The target is a recombinase family protein from Nocardia, possibly one domain of it: MRRRPAAVGYLRRDVSGARQQWDEVLIRSLAQRFGYDLSKTVVFGAETEDTVGRLMNVARRLGTDAVIVPSAAHFDGDVPGELVQVCDVITVAPEYTYARRPSSPFADEVQGPRPA

The starting design is a 67-residue minibinder: PGFTEKEFERLVALLKAGKFKEYDKLLKRFVAAMMKSPAIKKKFLKRMMKAFDEADAAAKKRKAKKQ

This is the structural model for those sequences.
């Protein structure tokens, strides 16, 4: 692959609270350190419905290889399997990578998150 | 206590040099300082975001030229 992998940051402002600007710094920092081209950080509020579906649409439109998020709390504690089918999901704290697992008839039986 | 102008200049230099081990250590101190001090946040946050933008632009230029 000749281009940098693409990333989109994601956070919910109601989950970050007073930490939002620090979470944004941490997302930018991780993208730099991992070599991602981070196009933007999507910020949703508590009132946003279907945050996962909207995030998947953004990821598809931008050709996103990874979504970078401050923690699984921004997904109510559980990183959605349907998002991981579309791209990698990387948490900042704890630092961890949920490797993309597309739903395919030829997919391997191997389960579980990839080591960072 | 806090975060000095000199420390901030070093943080940005480490980012731009790709020395991420040292950078990450200093970044954790920077984030902690911003959480404790609105003055430090006001002084440095915008400049840090600009440093990220500059690093992104430099990397994008390298990739585009290889195309």
């Amino acid at each position: 692959m000749r281009r940098r992998p693409a990333a989109v940051g994601y956070l919910r402002r109601d989950v970050s609270g007073a930490r939002q600007q620090w979470d944004e710094v941490l997302i930018r920092s991780l993208a730099q350190r991992f070599g991602y081209d981070l196009s933007k950080t999507v910020v949703f509020g508590a009132e946003t419905e279907d945050t996962v579906g909207r995030l998947m649409n953004v990821a598809r439109r931008l050709g996103t290889d990874a979504v970078i998020v401050p923690s699984a709390a921004h997904f109510d504690g559980d990183v959605p399997g349907e998002l991981v089918q579309v791209c990698d999901v990387i948490t900042v704290a704890p630092e961890y990578t949920y490797a993309r697992r597309p739903s395919s008839p030829f997919a391997d039986e191997v389960q579980g998150p990839r080591p960072a | 206590p806090g975060f000095t102008e000199k420390e901030f200049e070093r943080l940005v230099a480490l980012l731009k040099a790709g020395k991420f081990k040292e950078y990450d250590k200093l970044l954790k101190r920077f984030v902690a300082a911003m959480m404790k001090s609105p003055a430090i946040k006001k002084k440095f946050l915008k400049r840090m975001m600009k440093a990220f933008d500059e690093a992104d632009a430099a990397a994008k230029k390298r990739k585009a030229k290889k195309q």

The site is mostly helical. It runs from the target's Arg19, Gln21 and Trp22, through Glu24, Val25 and Leu26, to Arg28, Ser29, Gln32 and Arg33, with Arg4, Ala18 and Asp37 in loops. The binder meets it mainly with its second and third helices. All structures and binding changes here are computed, and none has been checked by measurement. Each mutant is made from the best design so far, called the template, and compared with it.

The binder is first changed by two replacements, Lys21 to Arg and Asp56 to Glu, and what follows is a predicted gain in binding. Position 21 has no steady contact with either side chain. Glu56, in the third helix, keeps the salt bridge to the target's Arg28 but gives up the hydrogen bond to Gln32, and the binder's Phe52 also leaves Gln32. The longer acid may reach the arginine more comfortably, but the contacts do not explain the gain. Both replacements enter the template.

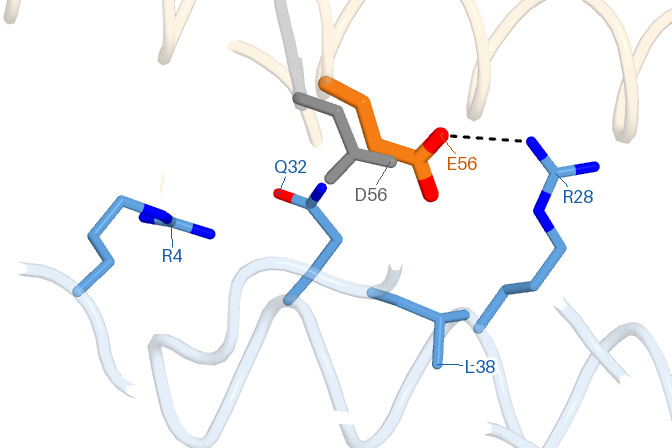
Asp56 to Glu, with the old side chain gray, the new one orange and the target's Arg4, Arg28, Gln32 and Leu38 blue. Throughout, dashed lines are the polar contacts of just the one model drawn; the description keeps to bonds found in a majority of the models.

Replacing Val31 with Tyr, Phe52 with Tyr, Lys60 with Asn and Gln67 with Ile seems to hurt predicted binding badly. The mutant cannot be placed reliably on the target. In the template, Phe52 lies against the target's Val25, Arg28 and Ser29, while Val31 grazes Leu26, Lys60 grazes Asp37 and Gln67 has no lasting partner. A hydroxyl at 52 or a ring at 31 could crowd the interface, though neither is isolated.

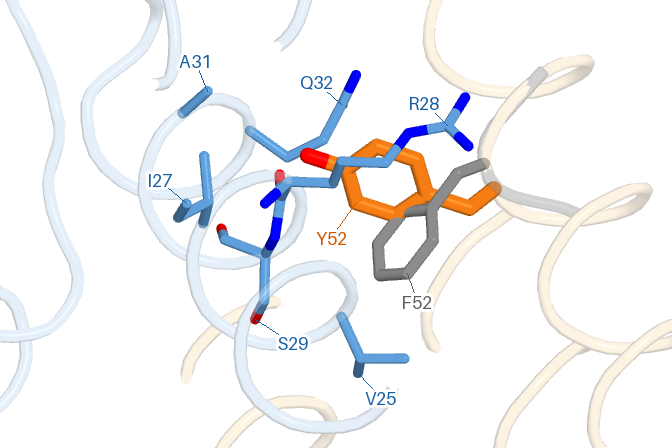
Phe52 to Tyr, laid onto the template's pose, near the target's Val25, Arg28, Ser29 and Gln32.

Together, Phe20 to Ala, Ala55 to Pro, Glu56 to Asn and Lys66 to Tyr probably impair binding severely, and the computed pose becomes uncertain. The mutant lacks the ring that covers the target's Gln32 and Arg33 and the charge that pairs Glu56 with Arg28. Proline is also likely to distort the third helix beside Gln32. Removing Lys66 from the vicinity of the target's Arg2 might ease repulsion, but no benefit shows.

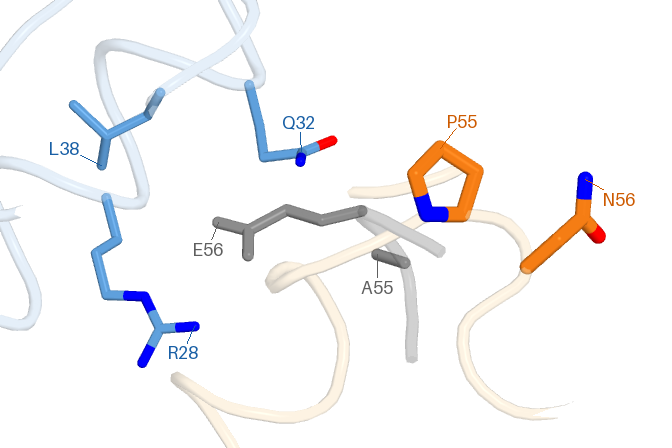
Glu56 to Asn and Ala55 to Pro, laid onto the template's pose, near the target's Arg28 and Gln32.

The mutant with Leu15 to Arg and Phe52 to Leu looks, in the prediction, like a much worse binder than the template. No dependable pose emerges. Leu15, in the first helix, rests on the target's Gln32, and arginine would bring a positive charge near an already basic surface. Leucine at 52 stays hydrophobic but offers less area to Val25, Arg28 and Ser29. Either could be responsible.

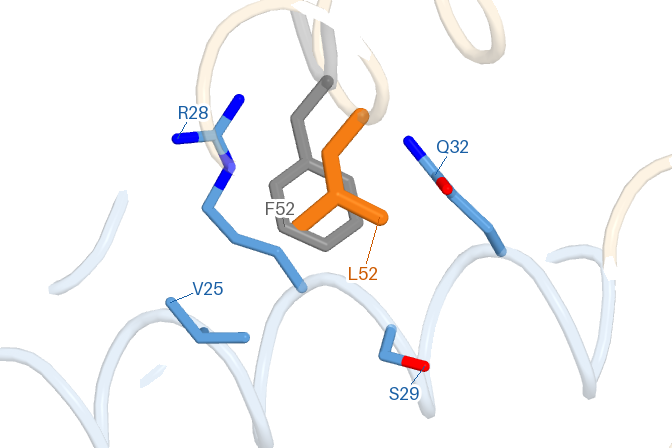
Phe52 to Leu beside the target's Val25, Arg28, Ser29 and Gln32.

If Met49 to Gln, Phe52 to Ile, Asp53 to Gly and Gln67 to Arg are introduced, the predicted verdict is a large impairment. The binder's position is again unresolved. Apart from the noncontacting tail, these replacements strike one stretch of the third helix, where Met49 covers the target's Glu24 and Val25, Phe52 sits alongside, and Asp53 pairs with Arg28. Glycine removes that salt bridge and may loosen the helix.

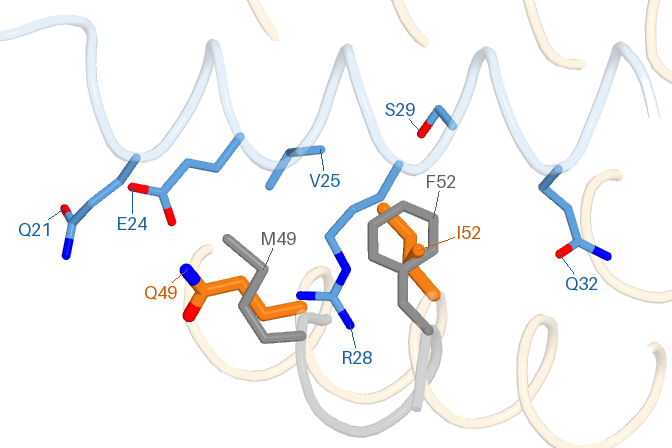
Phe52 to Ile and Met49 to Gln near the target's Glu24, Val25, Arg28 and Ser29.

The binder is next changed by Met35 to Tyr alone, and predicted binding falls. Methionine at this second-helix position leans on the target's Trp22. Tyrosine keeps that contact and reaches Arg19, while the binder's Met49 picks up Arg28 and Phe52 regains Gln32. The added contacts do not account for the loss; perhaps a rigid ring fits this spot less well than a flexible chain. Met35 stays in the template.

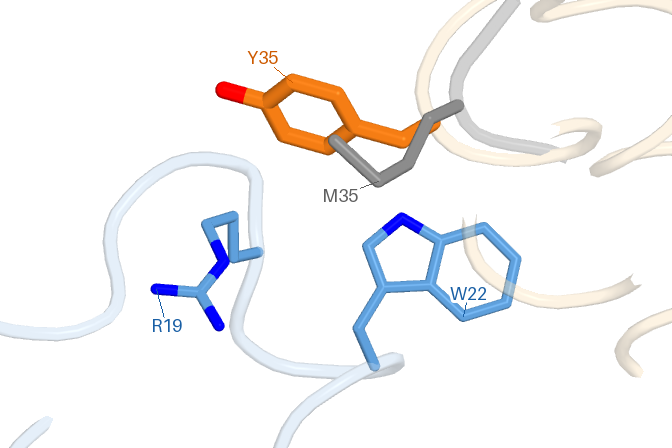
Met35 to Tyr beside the target's Arg19 and Trp22.

The combination of Asp24 to Lys, Ala33 to Asp, Met34 to Val and Met35 to Phe seems very damaging to predicted binding. It yields no trustworthy complex. Both methionines lie against the target's Trp22, and a short branched chain and a stiff ring may mold to the indole less well. Lys24 also puts a positive charge where the template's acid brushes the target's Arg33. The binder's Ala33 has no steady contact to lose.

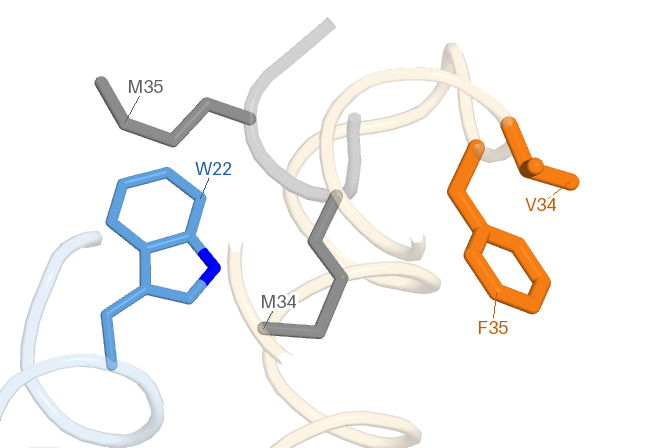
Met34 to Val and Met35 to Phe, laid onto the template's pose, beside the target's Trp22.

Phe20 to Asp with Phe52 to Gln probably weakens binding greatly, leaving the modelled placement in doubt. The two rings cover neighboring patches of the target, Gln32 and Arg33 for Phe20 and Val25, Arg28 and Ser29 for Phe52. Small polar groups could in principle pair with these residues, but the result suggests that covering their nonpolar portions matters more. The rings may also support the binder's own fold.

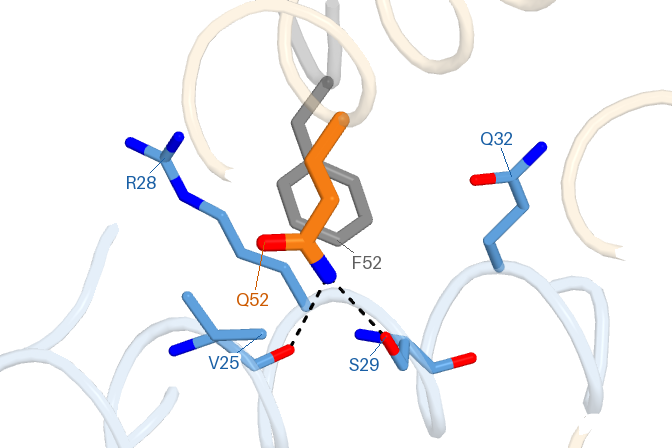
Phe52 to Gln beside the target's Val25, Arg28, Ser29 and Gln32.

With Lys41 to His and Glu56 to Asp, the mutant looks like a far poorer binder than the template in the calculation. It has no well-defined docking position. Lys41, in the third helix, hydrogen bonds to the target's Gln21, which the shorter histidine may not reach. Asp56 already pairs with Arg28 in the starting design, so suspicion leans toward His41, although this pair cannot settle the matter.

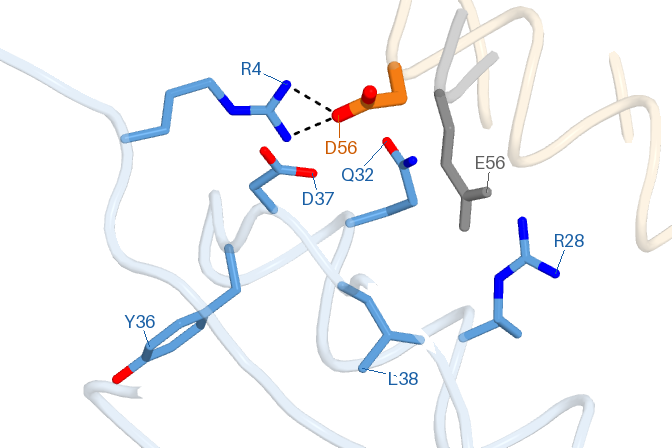
Glu56 to Asp near the target's Arg4, Arg28, Gln32 and Asp37.

Introducing Phe20 to Trp, Tyr23 to Phe, Phe52 to Tyr and Glu56 to Asp brings a verdict of steep predicted loss. The replacements are conservative, yet no convincing pose survives. Phe23 lacks the hydroxyl that can hydrogen bond to the target's Ser29, the rings at 20 and 52 grow, and the acid facing Arg28 shortens. Keeping the chemical class is apparently not enough around Ser29 and Gln32.

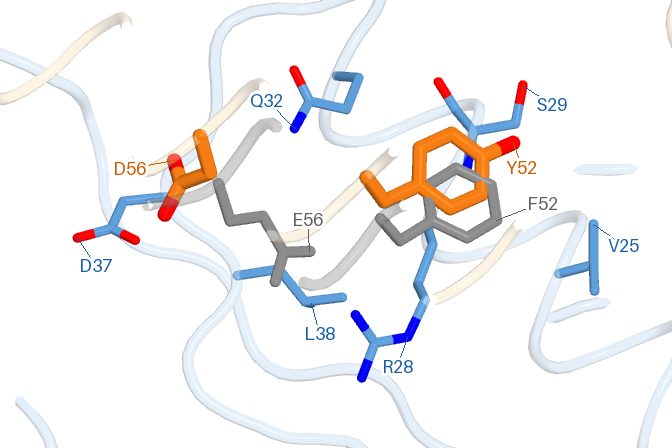
Phe52 to Tyr and Glu56 to Asp near the target's Val25, Arg28, Ser29, Gln32 and Asp37.

The binder is changed by Glu56 to Ile and Lys63 to Arg, and a large drop in predicted binding follows. The complex cannot be modelled with confidence. Lys63 only skims the target's Arg2 and Arg4, and its replacement keeps the same charge. Isoleucine cannot form Glu56's salt bridge to Arg28, which makes it the likelier cause in this template.

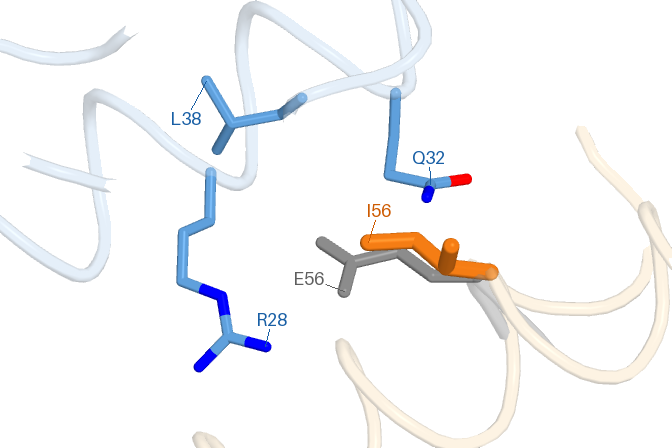
Glu56 to Ile, laid onto the template's pose, near the target's Arg28, Gln32 and Leu38.

Replacing Asp24 with Glu, Val31 with Ala, Asp53 with Gly and Ala55 with Thr seems to harm predicted binding greatly. The pose is once more unreliable. Asp24, Val31 and Ala55 make only glancing contact with the target's Arg33, Leu26 and Gln32, respectively. Asp53 has the firm interaction, its salt bridge to Arg28, so its loss is a plausible cause, along with the lower helix propensity of glycine and threonine.

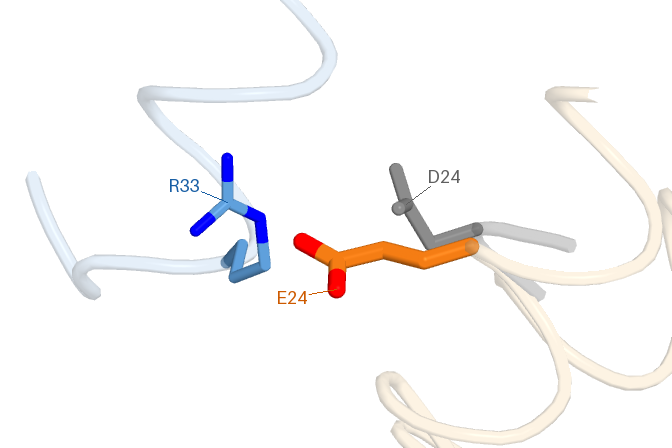
Asp24 to Glu beside the target's Arg33.

Phe20 to Tyr, Tyr23 to Trp, Met35 to Phe and Leu45 to Ser probably cost a great deal of binding, and the prediction finds no secure placement. Larger rings now occupy the positions that face the target's Gln32, Arg33 and Ser29. Position 35 again offers a ring to Trp22, and a polar serine replaces the leucine against Gln21. The disturbance spans the interface and cannot be pinned on one residue.

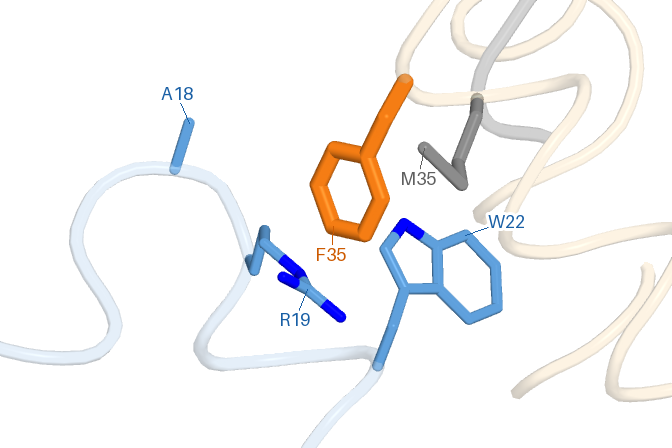
Met35 to Phe near the target's Ala18, Arg19 and Trp22.

The Met49 to His mutant looks like a better binder than the template in the prediction. Methionine simply lies against the target's Glu24 and Val25. Histidine hydrogen bonds to Arg28, with backbone atoms also taking part, and the binder's Phe52 recovers its contact with Gln32. A compact ring with polar nitrogens appears to suit this boundary between nonpolar and charged surface. This lone replacement earns the credit, and His49 joins the template.

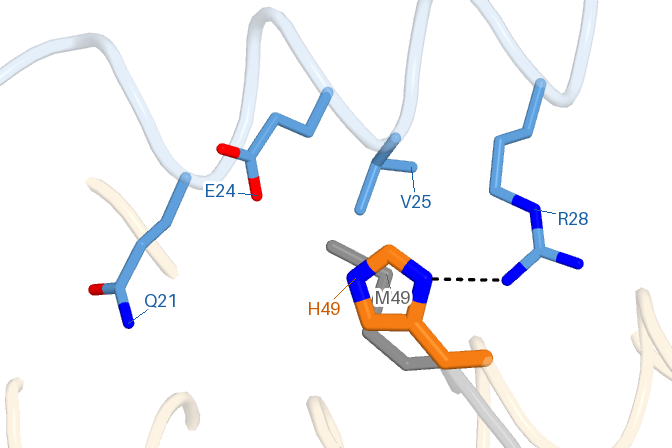
Met49 to His among the target's Gln21, Glu24, Val25 and Arg28.

If Met35 to Glu, Lys41 to Arg, Leu45 to Ala and Ala59 to Arg are introduced, the predicted verdict is a large improvement. Glu35 turns a nonpolar contact with the target's Trp22 into a hydrogen bond and adds a salt bridge to Arg19. Arg41 trades the hydrogen bond to Gln21 for contact with Trp22, and Ala45 touches both. Arg59 keeps alanine's contact with the target's Arg4, although it and Arg41 now sit near like charges, Arg4 and Arg19.

The pose shifts as well. The binder's Phe30, Val31 and Met48 settle against Trp22, Leu26 and Val25, respectively, while Phe20 leaves Arg33 and Tyr23 leaves Ser29. The smaller Ala45 may let the helices close around Trp22, but the gain belongs to the four replacements together, and all are carried forward.

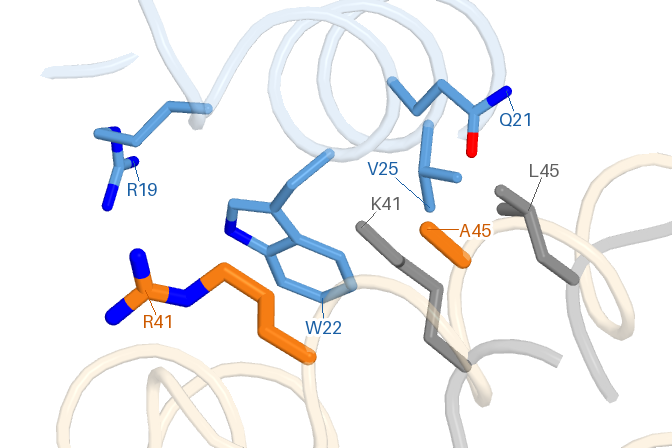
Leu45 to Ala and Lys41 to Arg near the target's Arg19, Gln21, Trp22 and Val25.

The binder is changed by Phe30 to Leu, Met34 to Lys, Glu35 to Phe and Arg59 to Glu, and what follows is a severe predicted impairment. Leu30 and Phe35 still touch the target's Trp22, but Lys34 loses it, and the salt bridge and hydrogen bond of Glu35 vanish. Glu59 only grazes Arg4 despite its complementary charge. Elsewhere the binder's Tyr23 returns to Ser29 and Asp24 pairs with Arg33, while Leu15 leaves Gln32. The recovered contacts apparently cannot offset the losses around Trp22.

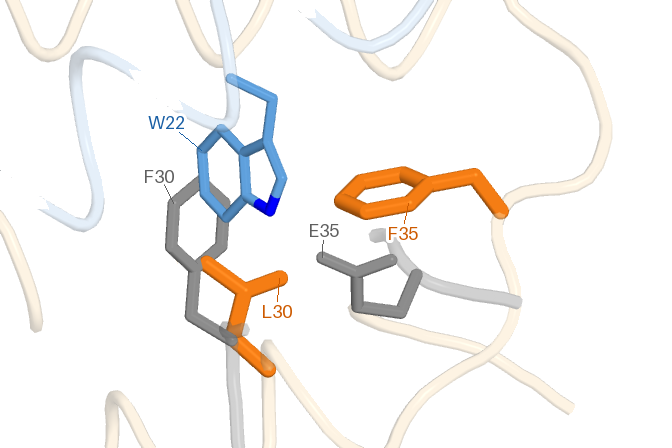
Glu35 to Phe and Phe30 to Leu beside the target's Trp22, with the template laid onto the mutant's pose.

The best design overall keeps Arg21, Glu35, Arg41, Ala45, His49, Glu56 and Arg59. It has a confidently modelled interface and is predicted to bind far better than the starting design: PGFTEKEFERLVALLKAGKFREYDKLLKRFVAAMEKSPAIRKKFAKRMHKAFDEAEAARKKRKAKKQ

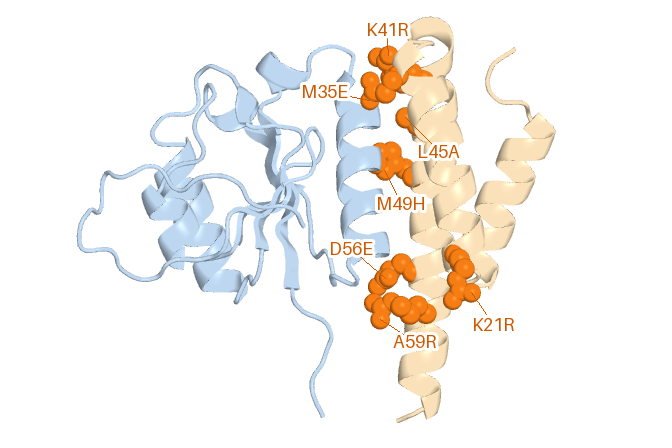
The final complex, with the target pale blue, the binder pale orange and the side chains that differ from the start as orange spheres.

The predictions favor a binder that surrounds the target's Trp22, using nonpolar side chains at 30, 31 and 34, the long chain of Arg41 and a small Ala45, with Met48 on nearby Val25. At 35 they favor an acid that reaches both Arg19 and Trp22. Around the target's Arg28 they favor His49 for hydrogen bonding, Phe52 for cover and Asp53 for a salt bridge, with Leu15 and Phe20 against Gln32. Glu56 is less certain, since in the final pose it has left Arg28 and lies near the like-charged Asp37.

The predictions argue against aromatic rings at 35, glycine or proline in the third helix, and replacing Phe20 or Phe52, even with similar residues. Of these warnings, only tyrosine at 35 is tested alone. The best-supported single gain is histidine at 49.